The target is the polymerase beta nucleotidyltransferase domain-containing protein from Candidatus Anoxychlamydiales bacterium.

Target sequence: MDKINIAKELILKEIPDVMAIYIFGSYASQTQGEKSDIDLAILHDKKISKEYLWNLSQKIATKVQLEIDLIDLLEASTVFAFQIINEGKLLYSSDEKNRAIYENSIDSMYLDLNEMRKDIIENIKKRKEVY

Starting minibinder sequence: SSLDFLRKIVANHAPEYQDSPALQRFVKKYGGKVSENEDKENKKLQLQFVRFFKAGLYDEAEEVAEELAKRN

Folding the sequences together gives this model.
């Protein structure tokens, strides 16, 4: 917990206008060990350069002595973003309305993808029944 | 006893909010006016309701509940 708070505070220092910070992976599911990576995602109103995020993740990793995975949610795939917002935990939010709008957009896109995959899966099942 | 559909939506997607006084007010106003529908647009609206409701954005959540009721 101290390490998660250190990571959050460093993100807030470097990106003071961040809209939200999520933790996901083993720390969100409470399956982490002492050496588990810390998986974090940020929501910002603009994409952040991959180089900047990598540099920040390394700064945090040095401070907490763990590997840090730091994700820009605007760069994530719909499926990955959906997993983060639903299976992760919210650590920080500065703009509840725009966060809710973002999460609604991810939900909507995911439901569109899920409907398409449902049709594909049902077609596969029909083929297997023939065999 | 049977659960109102808005209670079912919250139980499924945000169980920590099942006893919320805000939910009780939504159920009082929209109870029986919103029904289960597996239509994709209704599923999207149900999730929109949950997201706004969990965030405490009750004006926005009410707009969604009204749309769900119209579609019933």
């Amino acid at each position: 917990m101290d390490k998660i708070n250190i990571a959050k505070e460093l993100i807030l220092k470097e990106i003071p206008d961040v809209m939200a910070i999520y933790i996901f992976g083993s720390y969100a599911s409470q399956t982490q060990g002492e050496k588990s990576d810390i998986d974090l995602a940020i929501l910002h109103d603009k994409k952040i350069s991959k180089e900047y995020l990598w540099n920040l993740s390394q700064k945090i990793a040095t401070k907490v002595q763990l590997e840090i995975d730091l994700i820009d949610l605007l760069e994530a795939s719909t499926v990955f973003a959906f997993q983060i917002i639903n299976e992760g935990k919210l650590l920080y939010s500065s703009d509840e309305k725009n966060r809710a709008i973002y999460e609604n957009s991810i939900d909507s896109m995911y439901l569109d993808l899920n409907e398409m995959r449902k049709d594909i899966i049902e077609n596969i099942k029909k083929r297997k029944e023939v065999y | 006893s049977s659960l109102d559909f808005l209670r079912k939506i919250v139980a499924n997607h945000a169980p920590e909010y099942q006893d919320s006084p805000a939910l009780q007010r939504f159920v009082k106003k929209y109870g029986g006016k919103v029904s289960e529908n597996e239509d994709k647009e209704n599923k999207k609206l149900q999730l929109q309701f949950v997201r706004f409701f969990k965030a405490g954005l009750y004006d926005e959540a009410e707009e969604v509940a009204e749309e769900l009721a119209k579609r019933n």

Every structure here, and every call on whether a mutation helps, hurts or preserves binding, comes from computation rather than measurement.

## Candidate 1: L47Q

We begin with L47Q in the binder, and scoring suggests much poorer binding than the starting design. Leucine 47, on helix 3, rests against the target's D107 and L111. With glutamine, the model cannot place the binder confidently. A polar amide is probably a poor substitute for a hydrophobic side chain here, and the starting design remains the current lead.

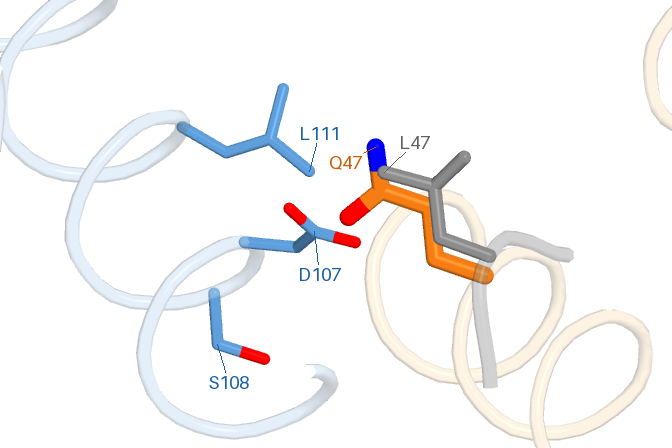
L47Q beside target residues D107, S108 and L111, with the old side chain in gray, the new one in orange and the target's residues in blue. In every panel, a dashed line is a polar contact in that particular model; some don't hold up in repeat predictions, and the text doesn't count them.

## Candidate 2: K43M and R51A

On this prediction, K43M with R51A would make binding far weaker. The binder's K43 only grazes the target's L111. Its R51 does much more: it lies against the target's I85, E103 and N104, hydrogen-bonds to N86, and forms salt bridges with E103 and D107. The variant has no reliable pose. Losing the arginine is the likelier cause, though the pair doesn't separate the two effects.

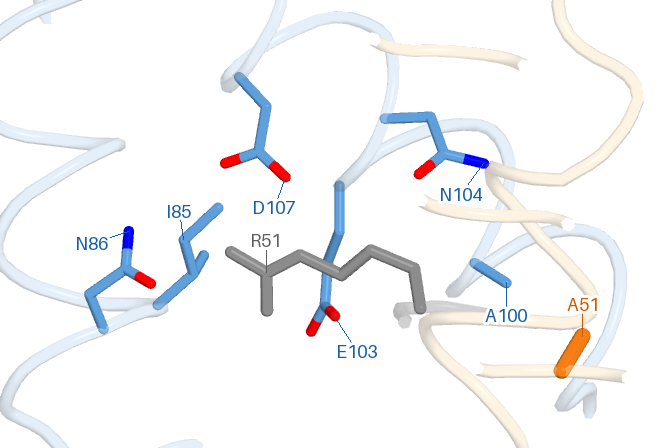
R51A, laid onto the earlier design's pose, with target residues I85, N86, E103, N104 and D107.

## Candidate 3: K40T

Now K40T versus the current lead: predicted stronger. Lysine 40, on helix 3, forms a salt bridge with the target's D112. Threonine gives that up, instead touching the target's L111 and hydrogen-bonding to E115. Its methyl and hydroxyl groups seem to suit this mixed surface, even though the binder's E41 now sits near the similarly charged D112. We carry K40T forward.

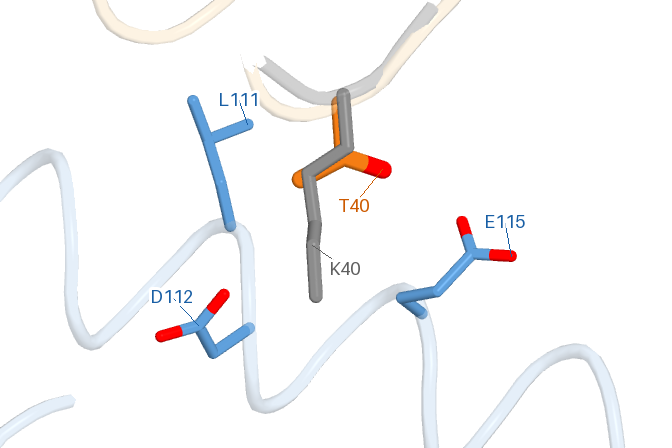
K40T with target residues L111, D112 and E115.

## Candidate 4: K44Y

The K44Y variant's affinity is estimated to be lower than that of the current lead. One turn along the helix, lysine 44 lies across the target's S108 and L111, hydrogen-bonds to S108 and pairs with D112. With tyrosine, the binder's placement is uncertain. A ring can pack, but it has neither the charge nor the flexibility of lysine, which may explain the loss.

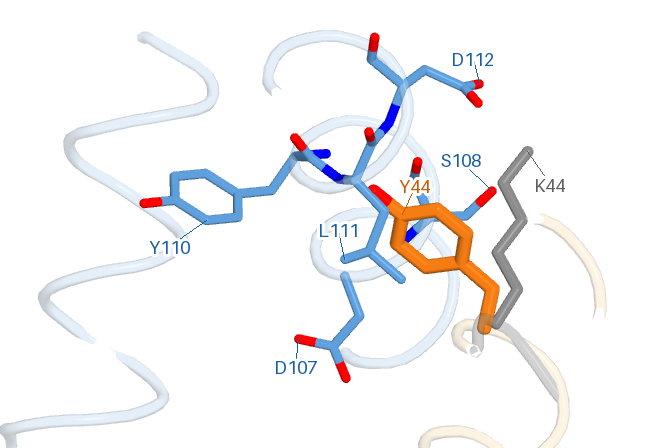
K44Y, laid onto the earlier design's pose, with target residues S108, L111 and D112.

## Candidate 5: K44I and Q48E

For K44I with Q48E, the computed verdict is a badly impaired binder, with no dependable pose. Isoleucine cannot make the binder lysine's salt bridge or side-chain hydrogen bond. The binder's Q48 sits against the target's N104, and glutamate there brings negative charge toward an already acidic helix. Either change could be responsible.

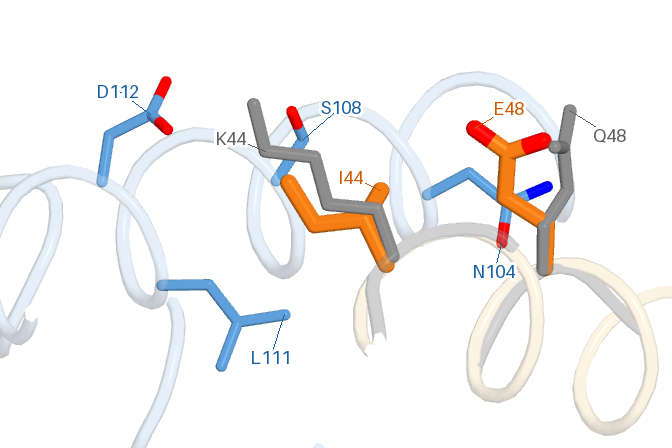
K44I and Q48E, laid onto the earlier design's pose, with target residues N104, S108, L111 and D112.

## Candidate 6: L47I and N72Q

Scoring L47I with N72Q suggests much poorer binding, and the model finds no convincing arrangement. The binder's last residue, N72, has no steady contact with the target, so suspicion falls on position 47. Isoleucine is still hydrophobic, but it branches nearer the backbone and may fit the target's D107 and L111 less well. We can't exclude a part for N72Q.

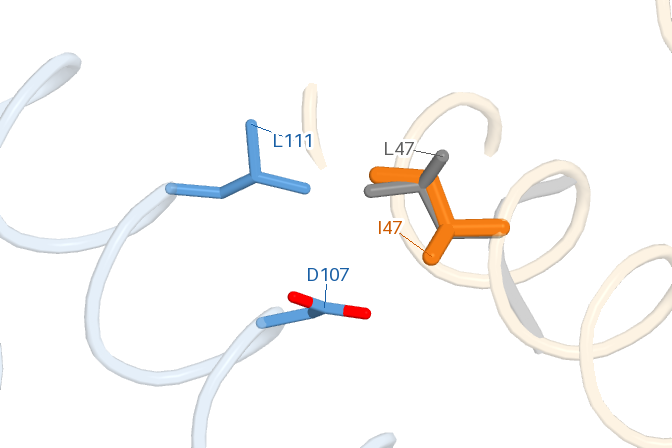
L47I with target residues D107 and L111.

## Candidate 7: L57R

L57R, on this prediction, would weaken binding greatly. Leucine 57 sits in the loop after helix 3 and leans on the target's K97, whose long carbon chain can support a hydrophobic neighbor. Arginine would put one positive charge beside another, a plausible reason why no trustworthy pose emerges.

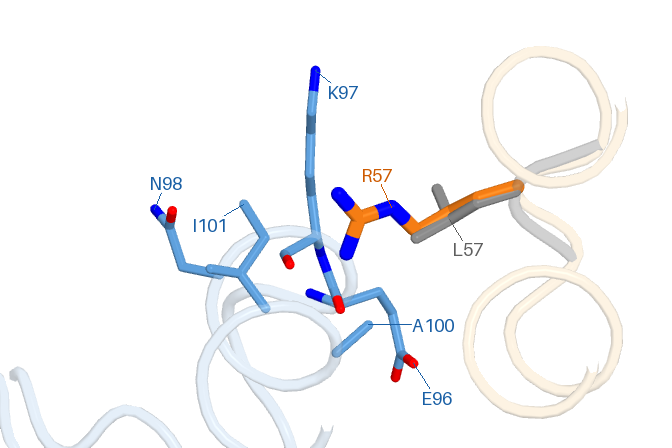
L57R, laid onto the earlier design's pose, with target residues E96, K97, A100 and I101.

## Candidate 8: A55L

Next, A55L versus the current lead: predicted far stronger. Alanine 55, late in helix 3, just brushes the target's E96 and R99. Leucine brushes those and A100 too. Meanwhile the binder's R51 trades its contacts with the target's I85 and N86 for packing on A100 and a hydrogen bond to N104, and the binder's L47 leaves the target's L111.

Such light contacts at position 55 hardly explain so large a gain. Perhaps the longer side chain changes how the helix settles. A55L joins K40T in the current lead.

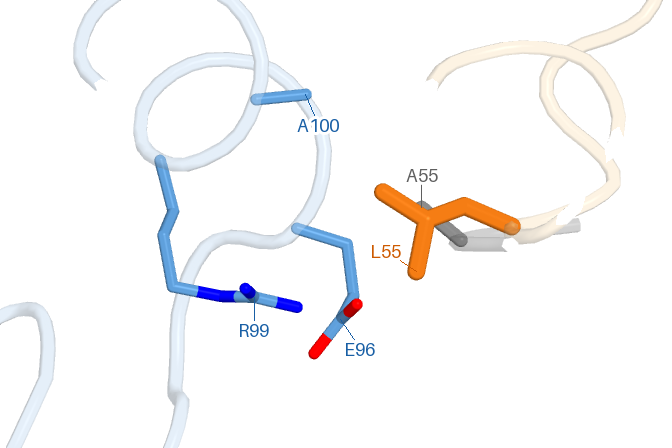
A55L with target residues E96, R99 and A100.

## Candidate 9: E60W

With E60W, estimated affinity falls far below that of the current lead. Glutamate 60, on helix 4, lies against the target's K97 and forms a salt bridge with it. Tryptophan leaves the pose unresolved. It removes the charge and adds a bulky ring, and this candidate alone cannot tell us which matters.

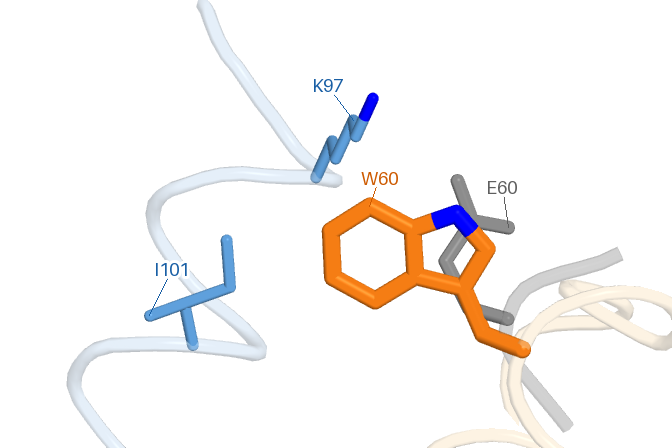
E60W with target residues K97 and I101.

## Candidate 10: L57R

Here is L57R again, now alongside A55L, and the predicted verdict is a severely impaired binder. Leucine's contact with the target's K97 again gives way to an uncertain pose. Seeing this in two backgrounds supports the idea that a charged group is a poor replacement for that packing.

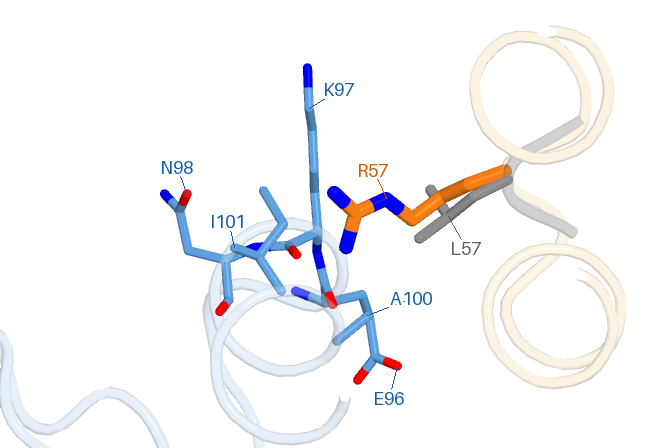
L57R, laid onto the earlier design's pose, with target residues E96, K97, A100 and I101.

## Candidate 11: L55V

Scoring L55V points to much poorer binding. Valine still skims the target's E96 and R99 but no longer reaches A100. The binder's R51 partly reverts, regaining its hydrogen bond to the target's N86, losing A100, and packing against N104 instead of hydrogen-bonding to it. Since alanine and valine both trail leucine, reach at position 55 may be what counts. We keep leucine.

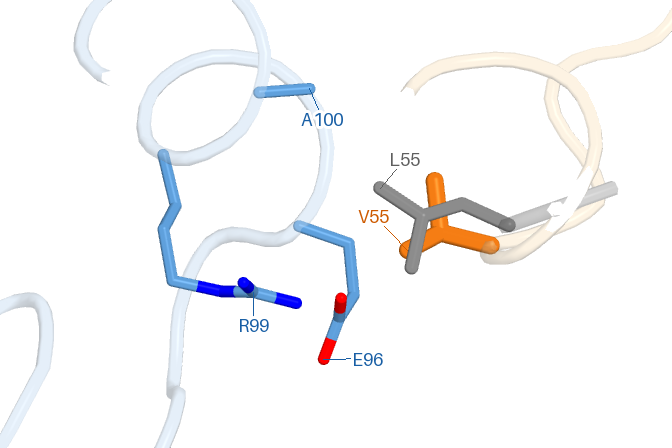
L55V with target residues E96, R99 and A100.

## Candidate 12: F52M

On this prediction, F52M would make binding weaker. In the current lead, phenylalanine 52 on helix 3 covers the target's A100 and I101. Methionine keeps only A100. Both side chains are hydrophobic, but the broad ring seems better able to span this small nonpolar patch.

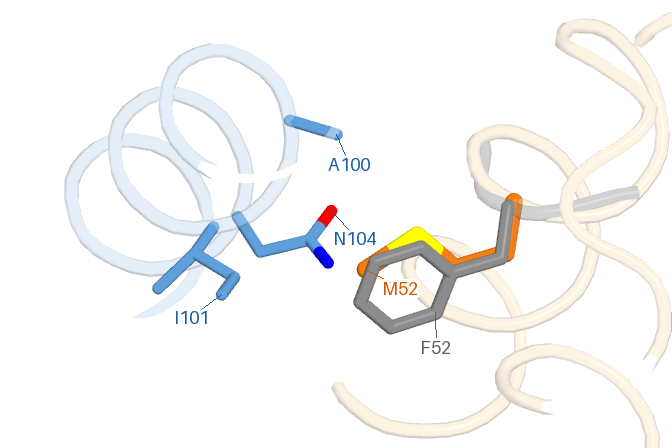
F52M with target residues A100, I101 and N104.

## Candidate 13: T40E and Q48Y

T40E with Q48Y, against the current lead: predicted far weaker, with no settled pose. Glutamate replaces the threonine that touches the target's L111 and hydrogen-bonds to E115, and its charge could be repelled by D112 and E115. Tyrosine puts a large ring where glutamine meets the target's N104. We can't apportion the loss between them.

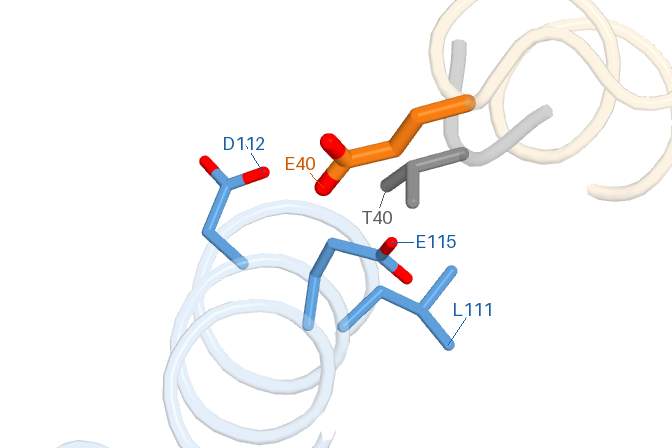
T40E with target residues L111, D112 and E115.

## Candidate 14: R51L

The R51L variant's estimated affinity is far lower than the current lead's. The binder's arginine now packs against the target's A100 and E103, forms salt bridges with E103 and D107, and hydrogen-bonds to N104. Leucine could offer only packing, and the model cannot dock it with confidence. The charged tip appears to matter.

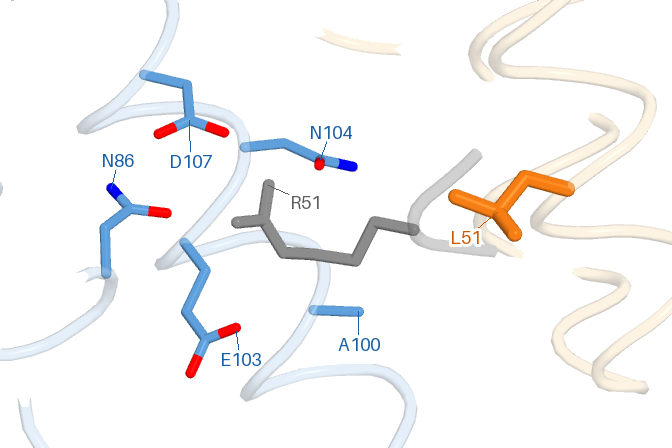
R51L, laid onto the earlier design's pose, with target residues A100, E103, N104 and D107.

## Candidate 15: R51Q

For R51Q, the modelled verdict is a greatly impaired binder. This time we have a pose to examine. Glutamine touches the target's A100 and N104 and hydrogen-bonds to E103, but both salt bridges are gone, and the binder's L47 loses the target's D107. A neutral hydrogen bond apparently cannot stand in for a positive charge between two acids.

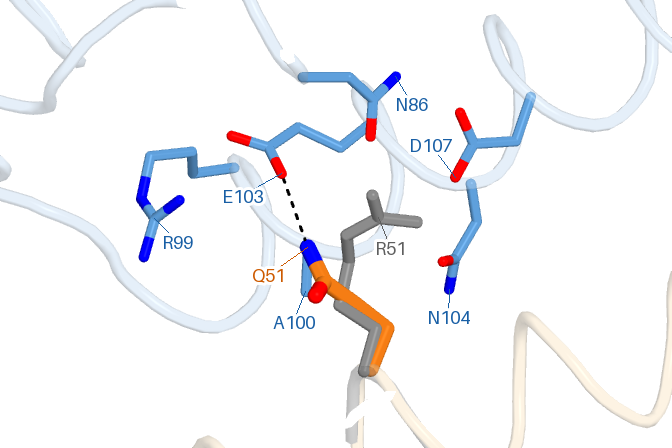
R51Q with target residues A100, E103, N104 and D107.

## Candidate 16: F52T and L57N

Scoring F52T with L57N suggests far poorer binding, and the binder's position becomes unclear. Two hydrophobic residues turn smaller and polar: the phenylalanine over the target's A100 and I101, and the leucine against K97. Lost packing is a reasonable explanation, though we can't say how much each contributes.

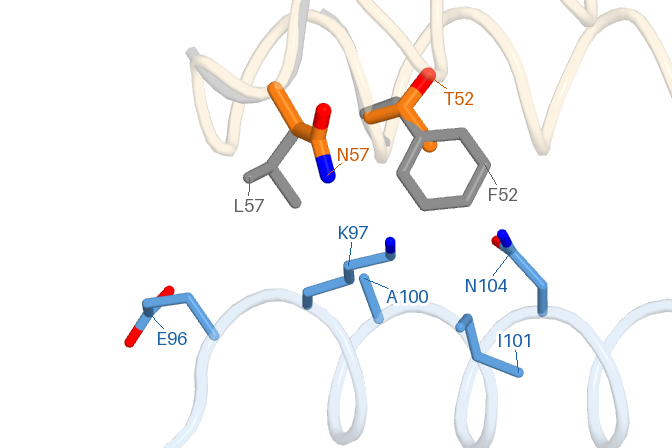
F52T and L57N, laid onto the earlier design's pose, with target residues K97, A100 and I101.

## Candidate 17: R51H

R51H is predicted to make binding much weaker, and it yields no firm pose. Histidine is shorter than arginine and mostly uncharged at neutral pH, so it is unlikely to bridge the target's E103 and D107. That reading fits the leucine and glutamine results too.

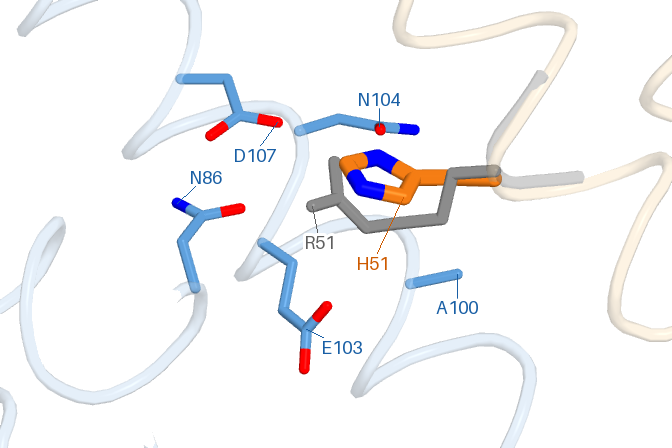
R51H with target residues A100, E103, N104 and D107.

## Candidate 18: E60Q

E60Q versus the current lead: predicted about equivalent. Glutamine still lies against the target's K97, without the salt bridge. So the charge seems dispensable, and tryptophan's trouble here was more likely its bulk or shape. With no clear gain, E60 stays.

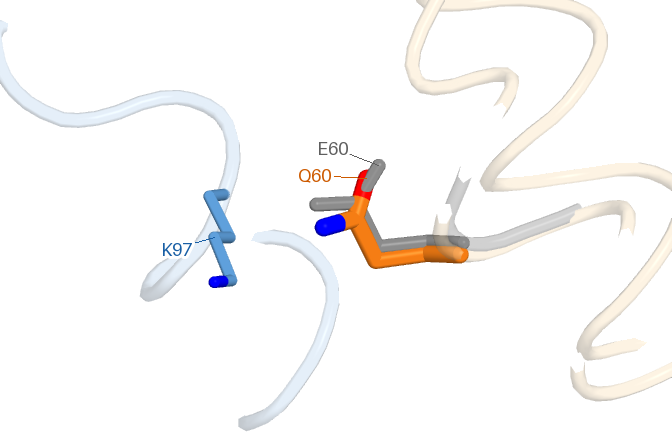
E60Q with target residue K97.

## Candidate 19: Q24E and Q48H

With Q24E and Q48H, affinity is estimated to be higher than that of the current lead. Position 24, on helix 2, has no steady target contact before or after. Histidine 48 keeps glutamine's packing on the target's N104 and adds hydrogen bonds to the N104 backbone and to S108. The binder's R51 also gains packing on N104. These contacts make histidine the likelier contributor, but neither mutation is tested alone. We keep both.

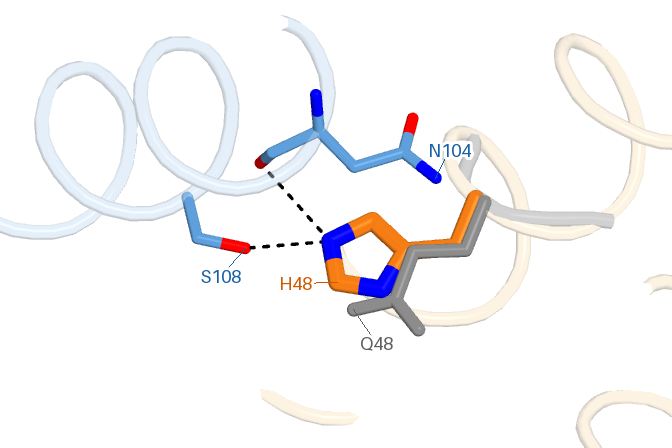
Q48H with target residues N104 and S108.

## What this target wants

The best design overall carries Q24E, K40T, Q48H and A55L. It has a confidently modelled interface and is predicted to bind far better than the start.

Final sequence: SSLDFLRKIVANHAPEYQDSPALERFVKKYGGKVSENEDTENKKLQLHFVRFFKLGLYDEAEEVAEELAKRN

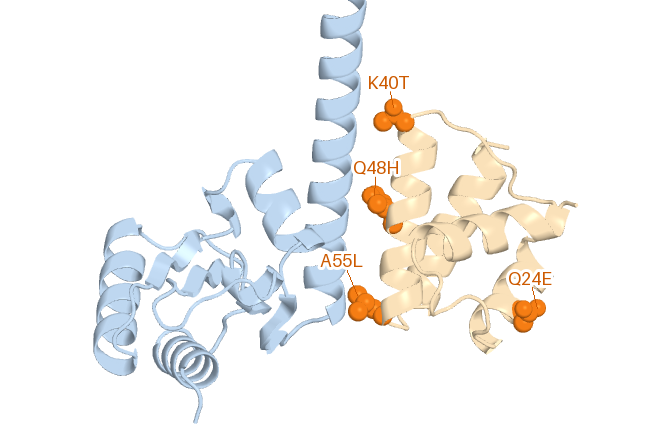
The final complex, with the target in pale blue, the binder in pale orange and the side chains that differ from the start as orange spheres.

The binder's helix 3 carries most of the interface. The predictions favor arginine at 51, bridging the target's E103 and D107, and lysine at 44, paired with D112. At 40 they favor small, neutral threonine beside the target's L111 and E115. At 48, histidine supplies hydrogen bonds to the target's N104 and S108, though its benefit is seen only together with Q24E.

For packing, they favor leucine at 47 against the target's D107, phenylalanine at 52 over A100 and I101, leucine at 55 within reach of A100, and leucine at 57 against K97. Position 60 accepts glutamate or glutamine.

They argue against losing the positive charge at 44 or 51, a polar residue at 47, shorter side chains at 55, arginine at 57 and tryptophan at 60. Added acids at 40 or 48 also look unfavorable, though that evidence comes only from paired mutations. Even swaps between hydrophobic residues can cost predicted affinity, so shape appears to matter here as well as chemistry.